The starting design is a 69-residue minibinder that lays its second helix against a thioredoxin from an Omnitrophica bacterium, with its third helix lending support. Every structure and outcome described here reflects how a prediction model sees the interface, and none was measured in a lab.

The target sequence: MVKEVTPQNFKEEVLEHQGPVLVDFYASWCNPCKKVAEIIEKVASQLNNIKIVKVNIEEASELASRYMVMSIPALILFKEGKPQEKIVGLVSEREILRMVSRHS

The starting binder: RPDLSSPRAKRIRREFQRYIYEYEKKKGGKVNDKDLLYVYLKFHHSLDSPEDKEIAEQIYKVFLEELNQ

The binding surface is made of loops and parts of the flanking helices. At one end, binder Lys34 rests on target Glu62, and binder Leu37 on Ala64 and Ser65. In the middle, binder Tyr38 lies against target Trp29, Ile57 and Glu58 and hydrogen bonds to the tryptophan, while binder Leu41 covers target Ile57, Met70 and Ser71. Further along, binder Lys42 and His45 meet target Trp29, the histidine also reaching Cys30 and Pro32. Binder Tyr40, from helix 2, and Tyr60, from helix 3, both lean on target Met70. This is the first template, meaning the best design so far, into which each new set of swaps goes.

Y40Q+H45L is predicted to impair binding. Binder Gln40 trades the tyrosine's packing on target Met70 for a hydrogen bond to its backbone, and Leu45 only grazes the target patch where the histidine sat. Other contacts shift too: binder Leu37 leaves target Ala64 and Ser65 for Ser61, Leu41 gains target Trp29 and Ile72, and Lys34 loses target Glu62. The new contacts apparently do not repay the lost packing.

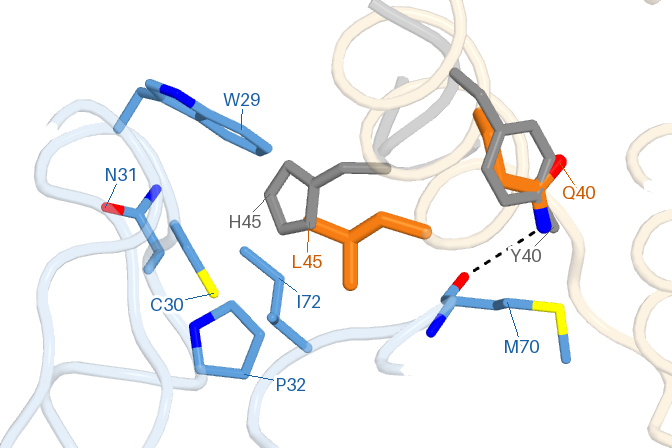
Y40Q+H45L beside target Trp29 to Pro32, Met70 and Ile72, with old side chains gray, new ones orange and target residues blue. Here and below, any dashes link polar atoms that lie close in one sampled model; a bond that most other predictions lack is treated as absent in the text.

K42D+H44Q is far inferior by the score. In the template, binder Lys42 lies on target Trp29 and His44 brushes target Met70 and Ser71; after the swaps, the model cannot place the binder reliably. Aspartate lacks the long methylene chain that lysine can lay over an indole ring, which may matter, though the two swaps cannot be separated.

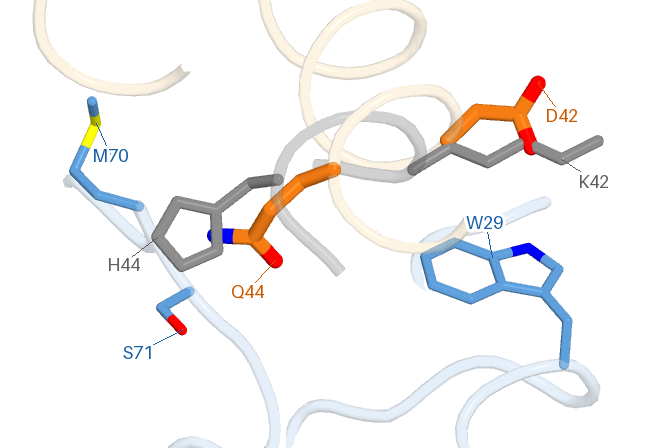
K42D+H44Q with target Trp29, Met70 and Ser71.

With Y38M+Y60F, the design is less likely to bind, by the model. Binder Met38 keeps target Ile57 and picks up Ser61, but gives up Glu58 and Trp29, hydrogen bond included. Binder Phe60 sits on target Met70 as the tyrosine did. The visible change is at position 38, although losing the hydroxyl at 60 could also contribute.

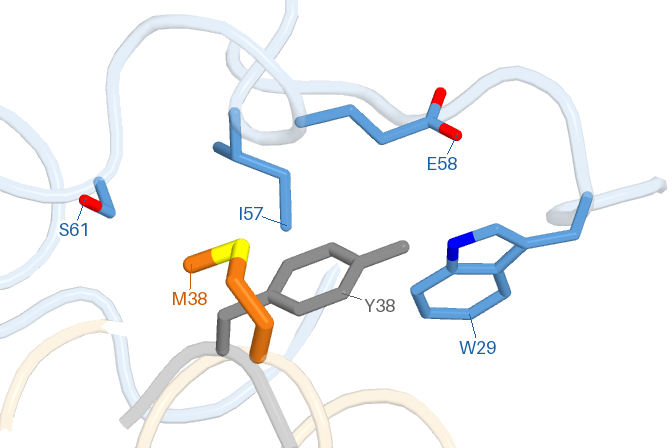
Y38M among target Trp29, Ile57, Glu58 and Ser61.

K42R+E57N is predicted to be very harmful. Binder Lys42 had rested on target Trp29, binder Glu57 had only skimmed target Met70, and now no dependable pose emerges. Arginine preserves the positive charge, so if position 42 is responsible, charge alone is not what it supplies.

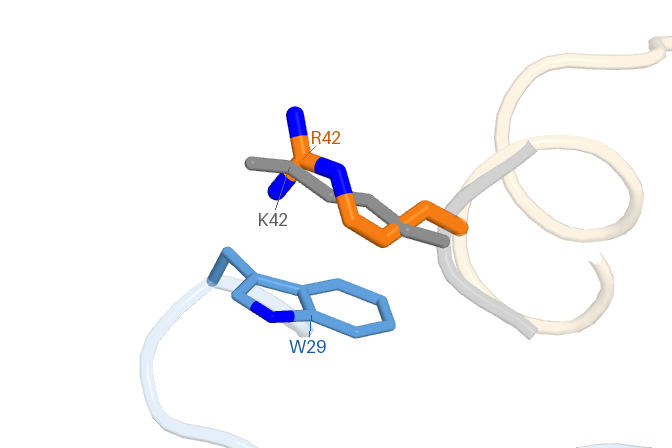
K42R next to target Trp29.

L41Y+H45W is predicted to impair binding severely. Both swaps enlarge binder residues already in contact with the target, Leu41 at Ile57, Met70 and Ser71, and His45 at Trp29, Cys30 and Pro32. Crowding is a reasonable guess, but the complex is too uncertain to show where the rings go.

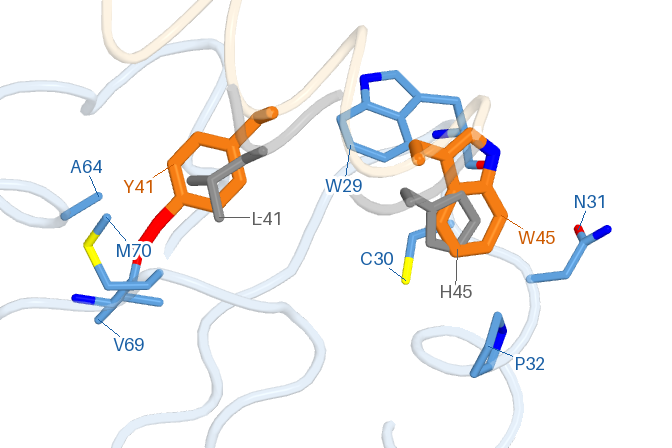
L41Y+H45W with target Trp29 to Pro32, Ala64, Val69 and Met70.

E57V+Y60I, both in binder helix 3, is inferior by the score. Tyr60 had offered target Met70 an aromatic face, with Glu57 at the fringe of that contact. Methionine often sits well against rings, and two beta-branched residues may also weaken the helix, but there is no trustworthy pose in which to check either idea.

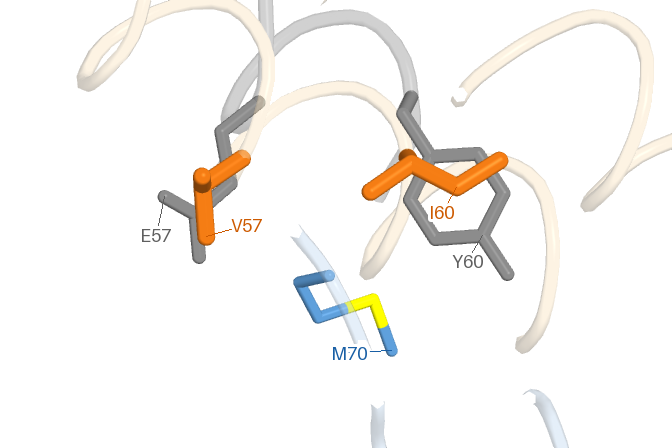
E57V+Y60I around target Met70.

Y38K+L41R makes the design far less likely to bind, by the model. Binder Tyr38 and Leu41 had both covered target Ile57, and their replacements leave the docking unresolved. Putting positive charges over that nonpolar side chain probably costs too much in lost hydration.

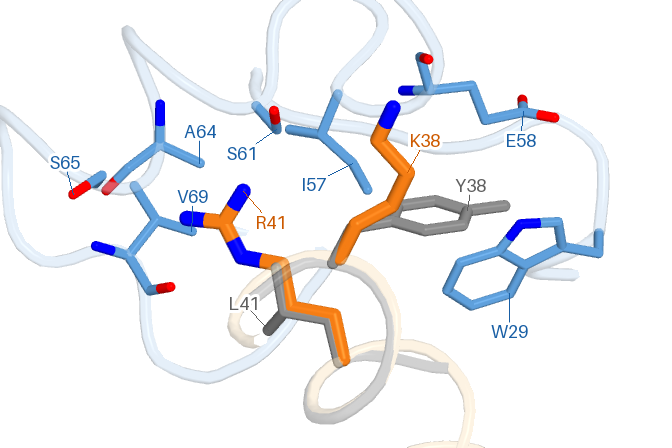
Y38K+L41R laid onto the template's pose, near target Trp29, Ile57, Glu58, Ser61 and Val69.

L41Y on its own is also far inferior by the score. Leucine's fit among target Ile57, Met70 and Ser71 gives way to an uncertain placement of the whole binder. This swap therefore does damage without H45W, and the likely reading is that the central position has no room for a longer, rigid ring with a polar tip.

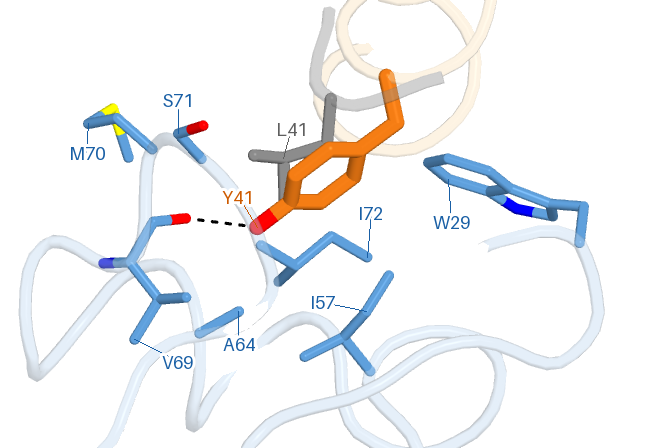
L41Y among target Trp29, Ile57, Ala64 and Val69 to Ile72.

Y40I is predicted to be strongly harmful. Binder Tyr40 had lain against target Met70, and with isoleucine the model finds no convincing arrangement. Being hydrophobic is evidently not enough here; the reach and flat face of the ring seem to count.

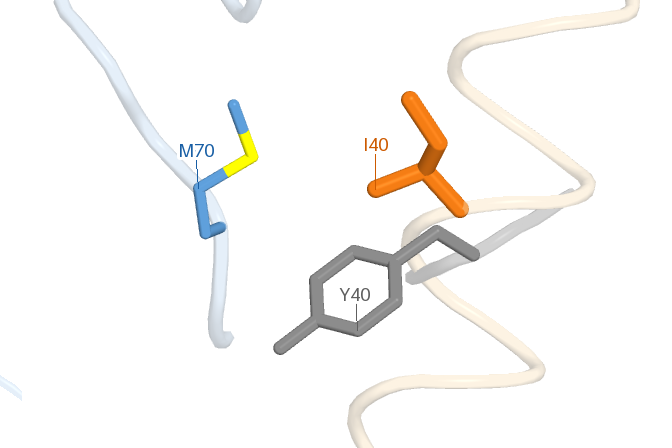
Y40I beside target Met70.

P50S+F63L is predicted to be harmless, coming out about level with the template. Neither of these binder helix 3 positions makes lasting contact with the target before or after, which fits the lack of effect. The swaps are not kept.

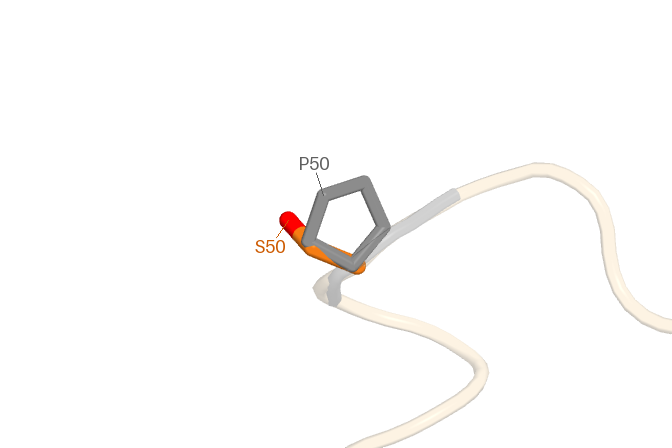
P50S, with no target residue near enough to be drawn.

For Y38D+H44D, binding is predicted to be greatly impaired. The binder loses Tyr38, which spanned target Trp29, Ile57 and Glu58, and His44, which lightly touched Met70 and Ser71, and no reliable complex results. Asp38 is a plausible culprit, since it would put a short, charged group beside the target's nonpolar Ile57 and acidic Glu58, but this pair does not isolate it.

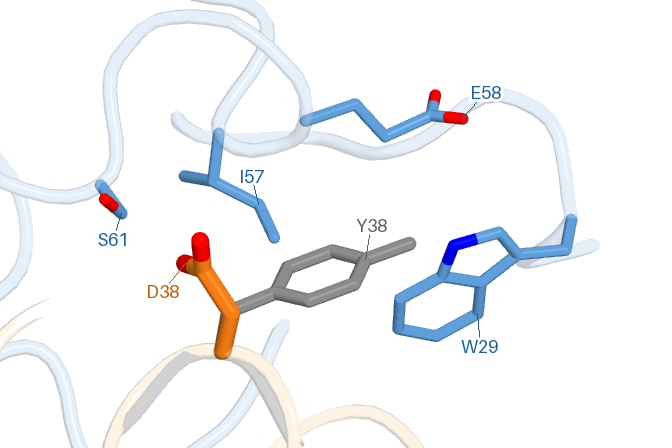
Y38D laid onto the template's pose, with target Trp29, Ile57, Glu58 and Ser61.

H45D+Y60L leaves the design less likely to bind, by the model. It removes the binder rings that met target Trp29, Cys30 and Pro32 in one place and Met70 in another, and the new contacts cannot be read with confidence. A charge on a largely nonpolar patch and poorer cover for the methionine are both possible causes.

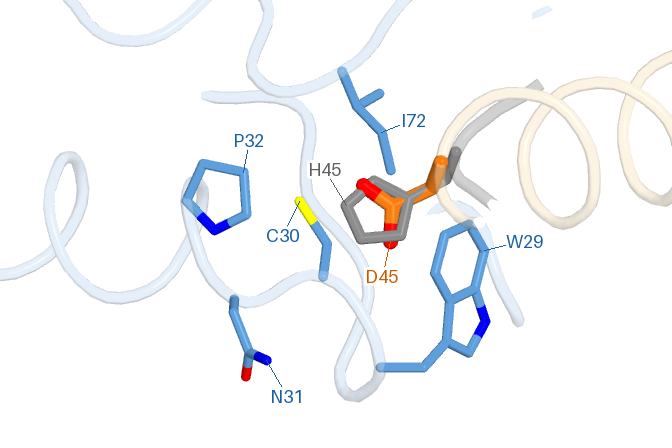
H45D facing target Trp29 to Pro32 and Ile72.

The single swap H45R is far inferior by the score. Where histidine settled against target Trp29, Cys30 and Pro32, arginine leaves the binder without a well-defined position. That patch has no acidic side chain to pair with, and presumably suits something compact and uncharged.

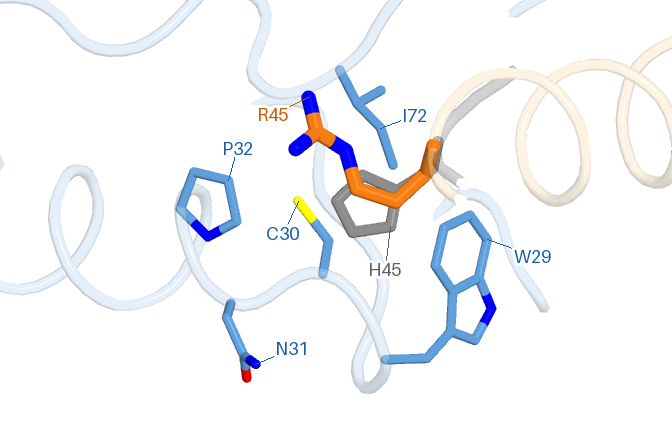
H45R facing target Trp29 to Pro32 and Ile72.

L37Y is predicted to improve binding. Binder Tyr37 retains leucine's contacts with target Ala64 and Ser65, adds Ser61, and hydrogen bonds to the backbone of Ser65 and Val69. Elsewhere, binder Glu57 settles onto target Met70, while Leu41 loses target Ser71. The small target side chains here probably leave room for a ring and let its hydroxyl reach the main chain, an opportunity tyrosine did not seem to have at binder position 41. This design becomes the template.

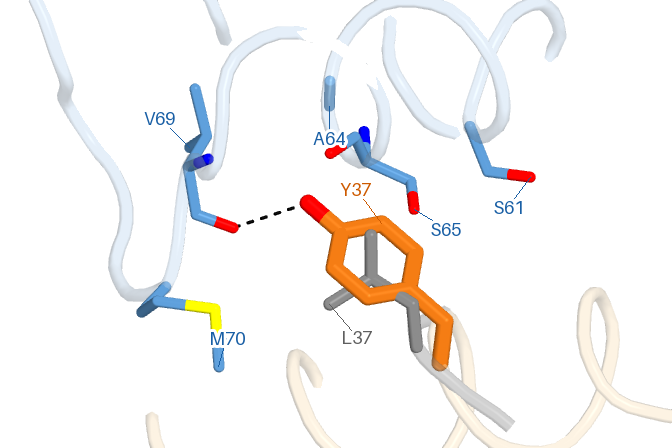
L37Y with target Ser61, Ala64, Ser65, Val69 and Met70.

On that background, Y40K+E57P is predicted to be very harmful. In the new template both binder residues lie against target Met70, and Tyr40 also hydrogen bonds to its backbone. The variant has no credible pose. Lysine removes the aromatic face and proline may disrupt helix 3, and either could account for the result.

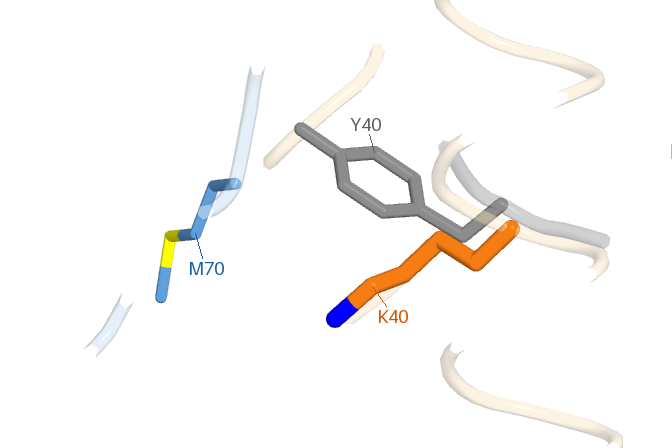
Y40K next to target Met70.

Y38F+E57K is much less likely to bind, by the model. Binder Phe38 holds on to target Ile57 and Glu58 but loses both the hydrogen bond and the packing with Trp29. Binder Lys57 still touches target Met70, while Tyr37 loses its bond to the backbone of target Ser65. The lost interactions may add up, though the charge reversal at binder position 57 could matter as much as the missing hydroxyl.

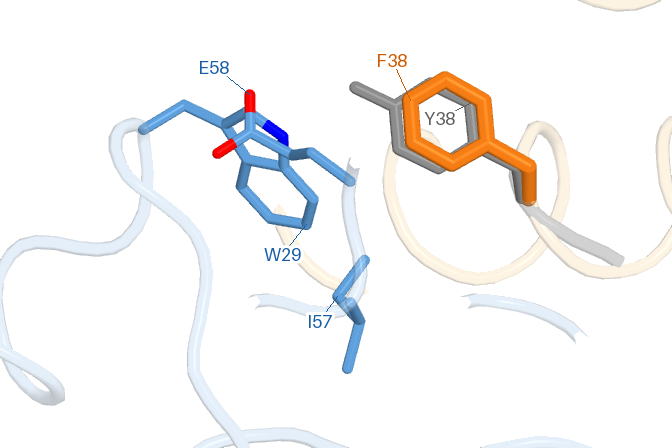
Y38F with target Trp29, Ile57 and Glu58.

H44D+Q58A is superior by the score. Binder His44 simply rested against target Ser71, whereas Asp44 keeps that contact and adds a hydrogen bond, a natural role for a carboxylate beside serine. Binder position 58 has no persistent target contact in either form, although alanine may steady the helix, so the credit cannot be assigned. The result also deepens the suspicion that Asp38 was the trouble in Y38D+H44D. Both swaps join Tyr37 in the template.

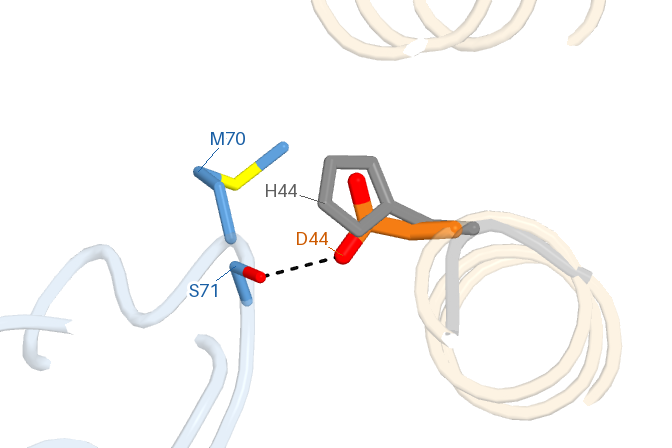
H44D beside target Met70 and Ser71.

Y38L+H45N is predicted to be helpful. Binder Leu38 sits on target Ile57 and Ser61, giving up Glu58 and all of tyrosine's interactions with Trp29. Binder Asn45 keeps target Trp29 and Cys30 but not Pro32, and binder Lys34 exchanges a salt bridge with target Glu62 for contact with Ser61. These contacts do not explain the gain, particularly as Met38 touched the same residues in a design that fared worse. They do show that the hydrogen bond to Trp29 is dispensable in this setting. Both swaps are carried forward.

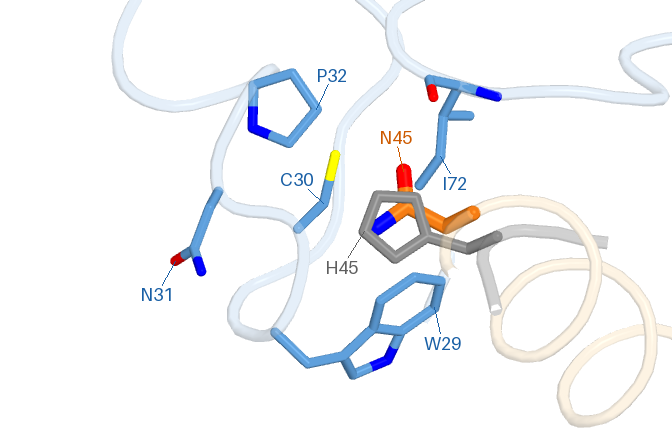
H45N facing target Trp29 to Pro32 and Ile72.

K61F leaves predicted binding about unchanged. Binder Lys61 had no regular partner on the target, and Phe61 reaches target Met70. That methionine already has binder Tyr40, Leu41, Glu57 and Tyr60 around it, so another ring may have little to add. The swap is not adopted.

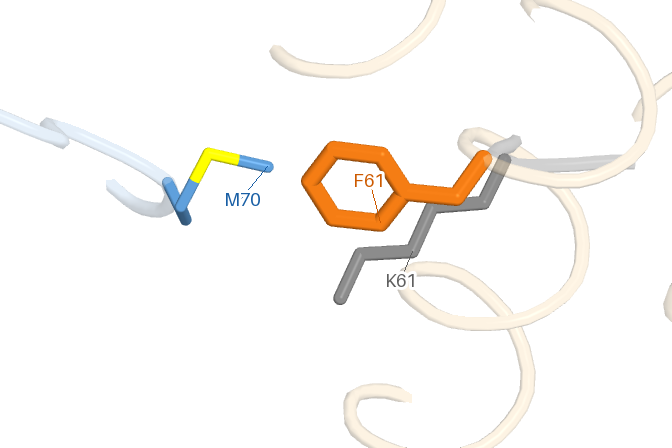
K61F near target Met70.

The best design overall is therefore L37Y+Y38L+H44D+H45N+Q58A, which is far superior to the start by the score and has a confidently predicted interface.

Its sequence: RPDLSSPRAKRIRREFQRYIYEYEKKKGGKVNDKDLYLVYLKFDNSLDSPEDKEIAEAIYKVFLEELNQ

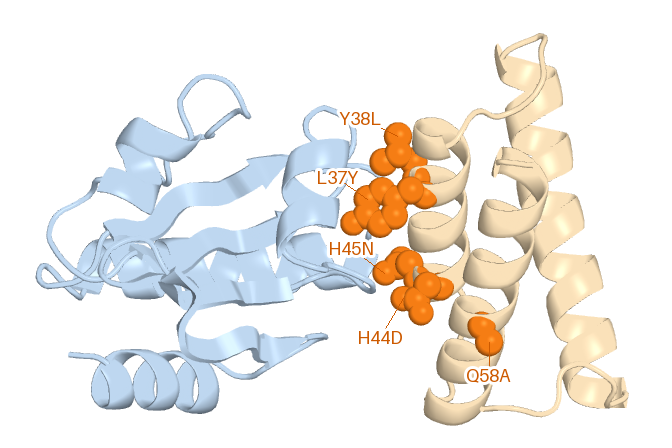
The whole final complex, with the target pale blue, the binder pale orange and side chains that differ from the start shown as orange spheres.

Against this target, the predictions favor an interface carried by binder helix 2. They favor tyrosine at position 37, where it can lie across the target's small Ser61, Ala64 and Ser65 and bond to the backbone, and this is the only gain traced to a single swap. Over target Ile57 they favor uncharged packing, with leucine at binder position 41 and, at least alongside Asn45, leucine at 38. Around target Met70 they favor keeping the binder's Tyr40, supported by Glu57 and Tyr60 from helix 3. Near target Trp29 they favor lysine at binder position 42 and a compact, neutral polar residue at 45. Opposite target Ser71 they favor a short hydrogen bond acceptor, aspartate at binder position 44, whose gain came together with Ala58.

The clearest things to avoid in the binder, each predicted to be very harmful alone, are tyrosine at 41, isoleucine at 40 and arginine at 45. Paired swaps argue more tentatively against charges at 38 or 41, replacing Lys42, removing the ring at 60, or putting proline at 57. More contact is not in itself a predicted gain: an extra ring on target Met70 makes little difference, and the best design does without the original hydrogen bond to target Trp29.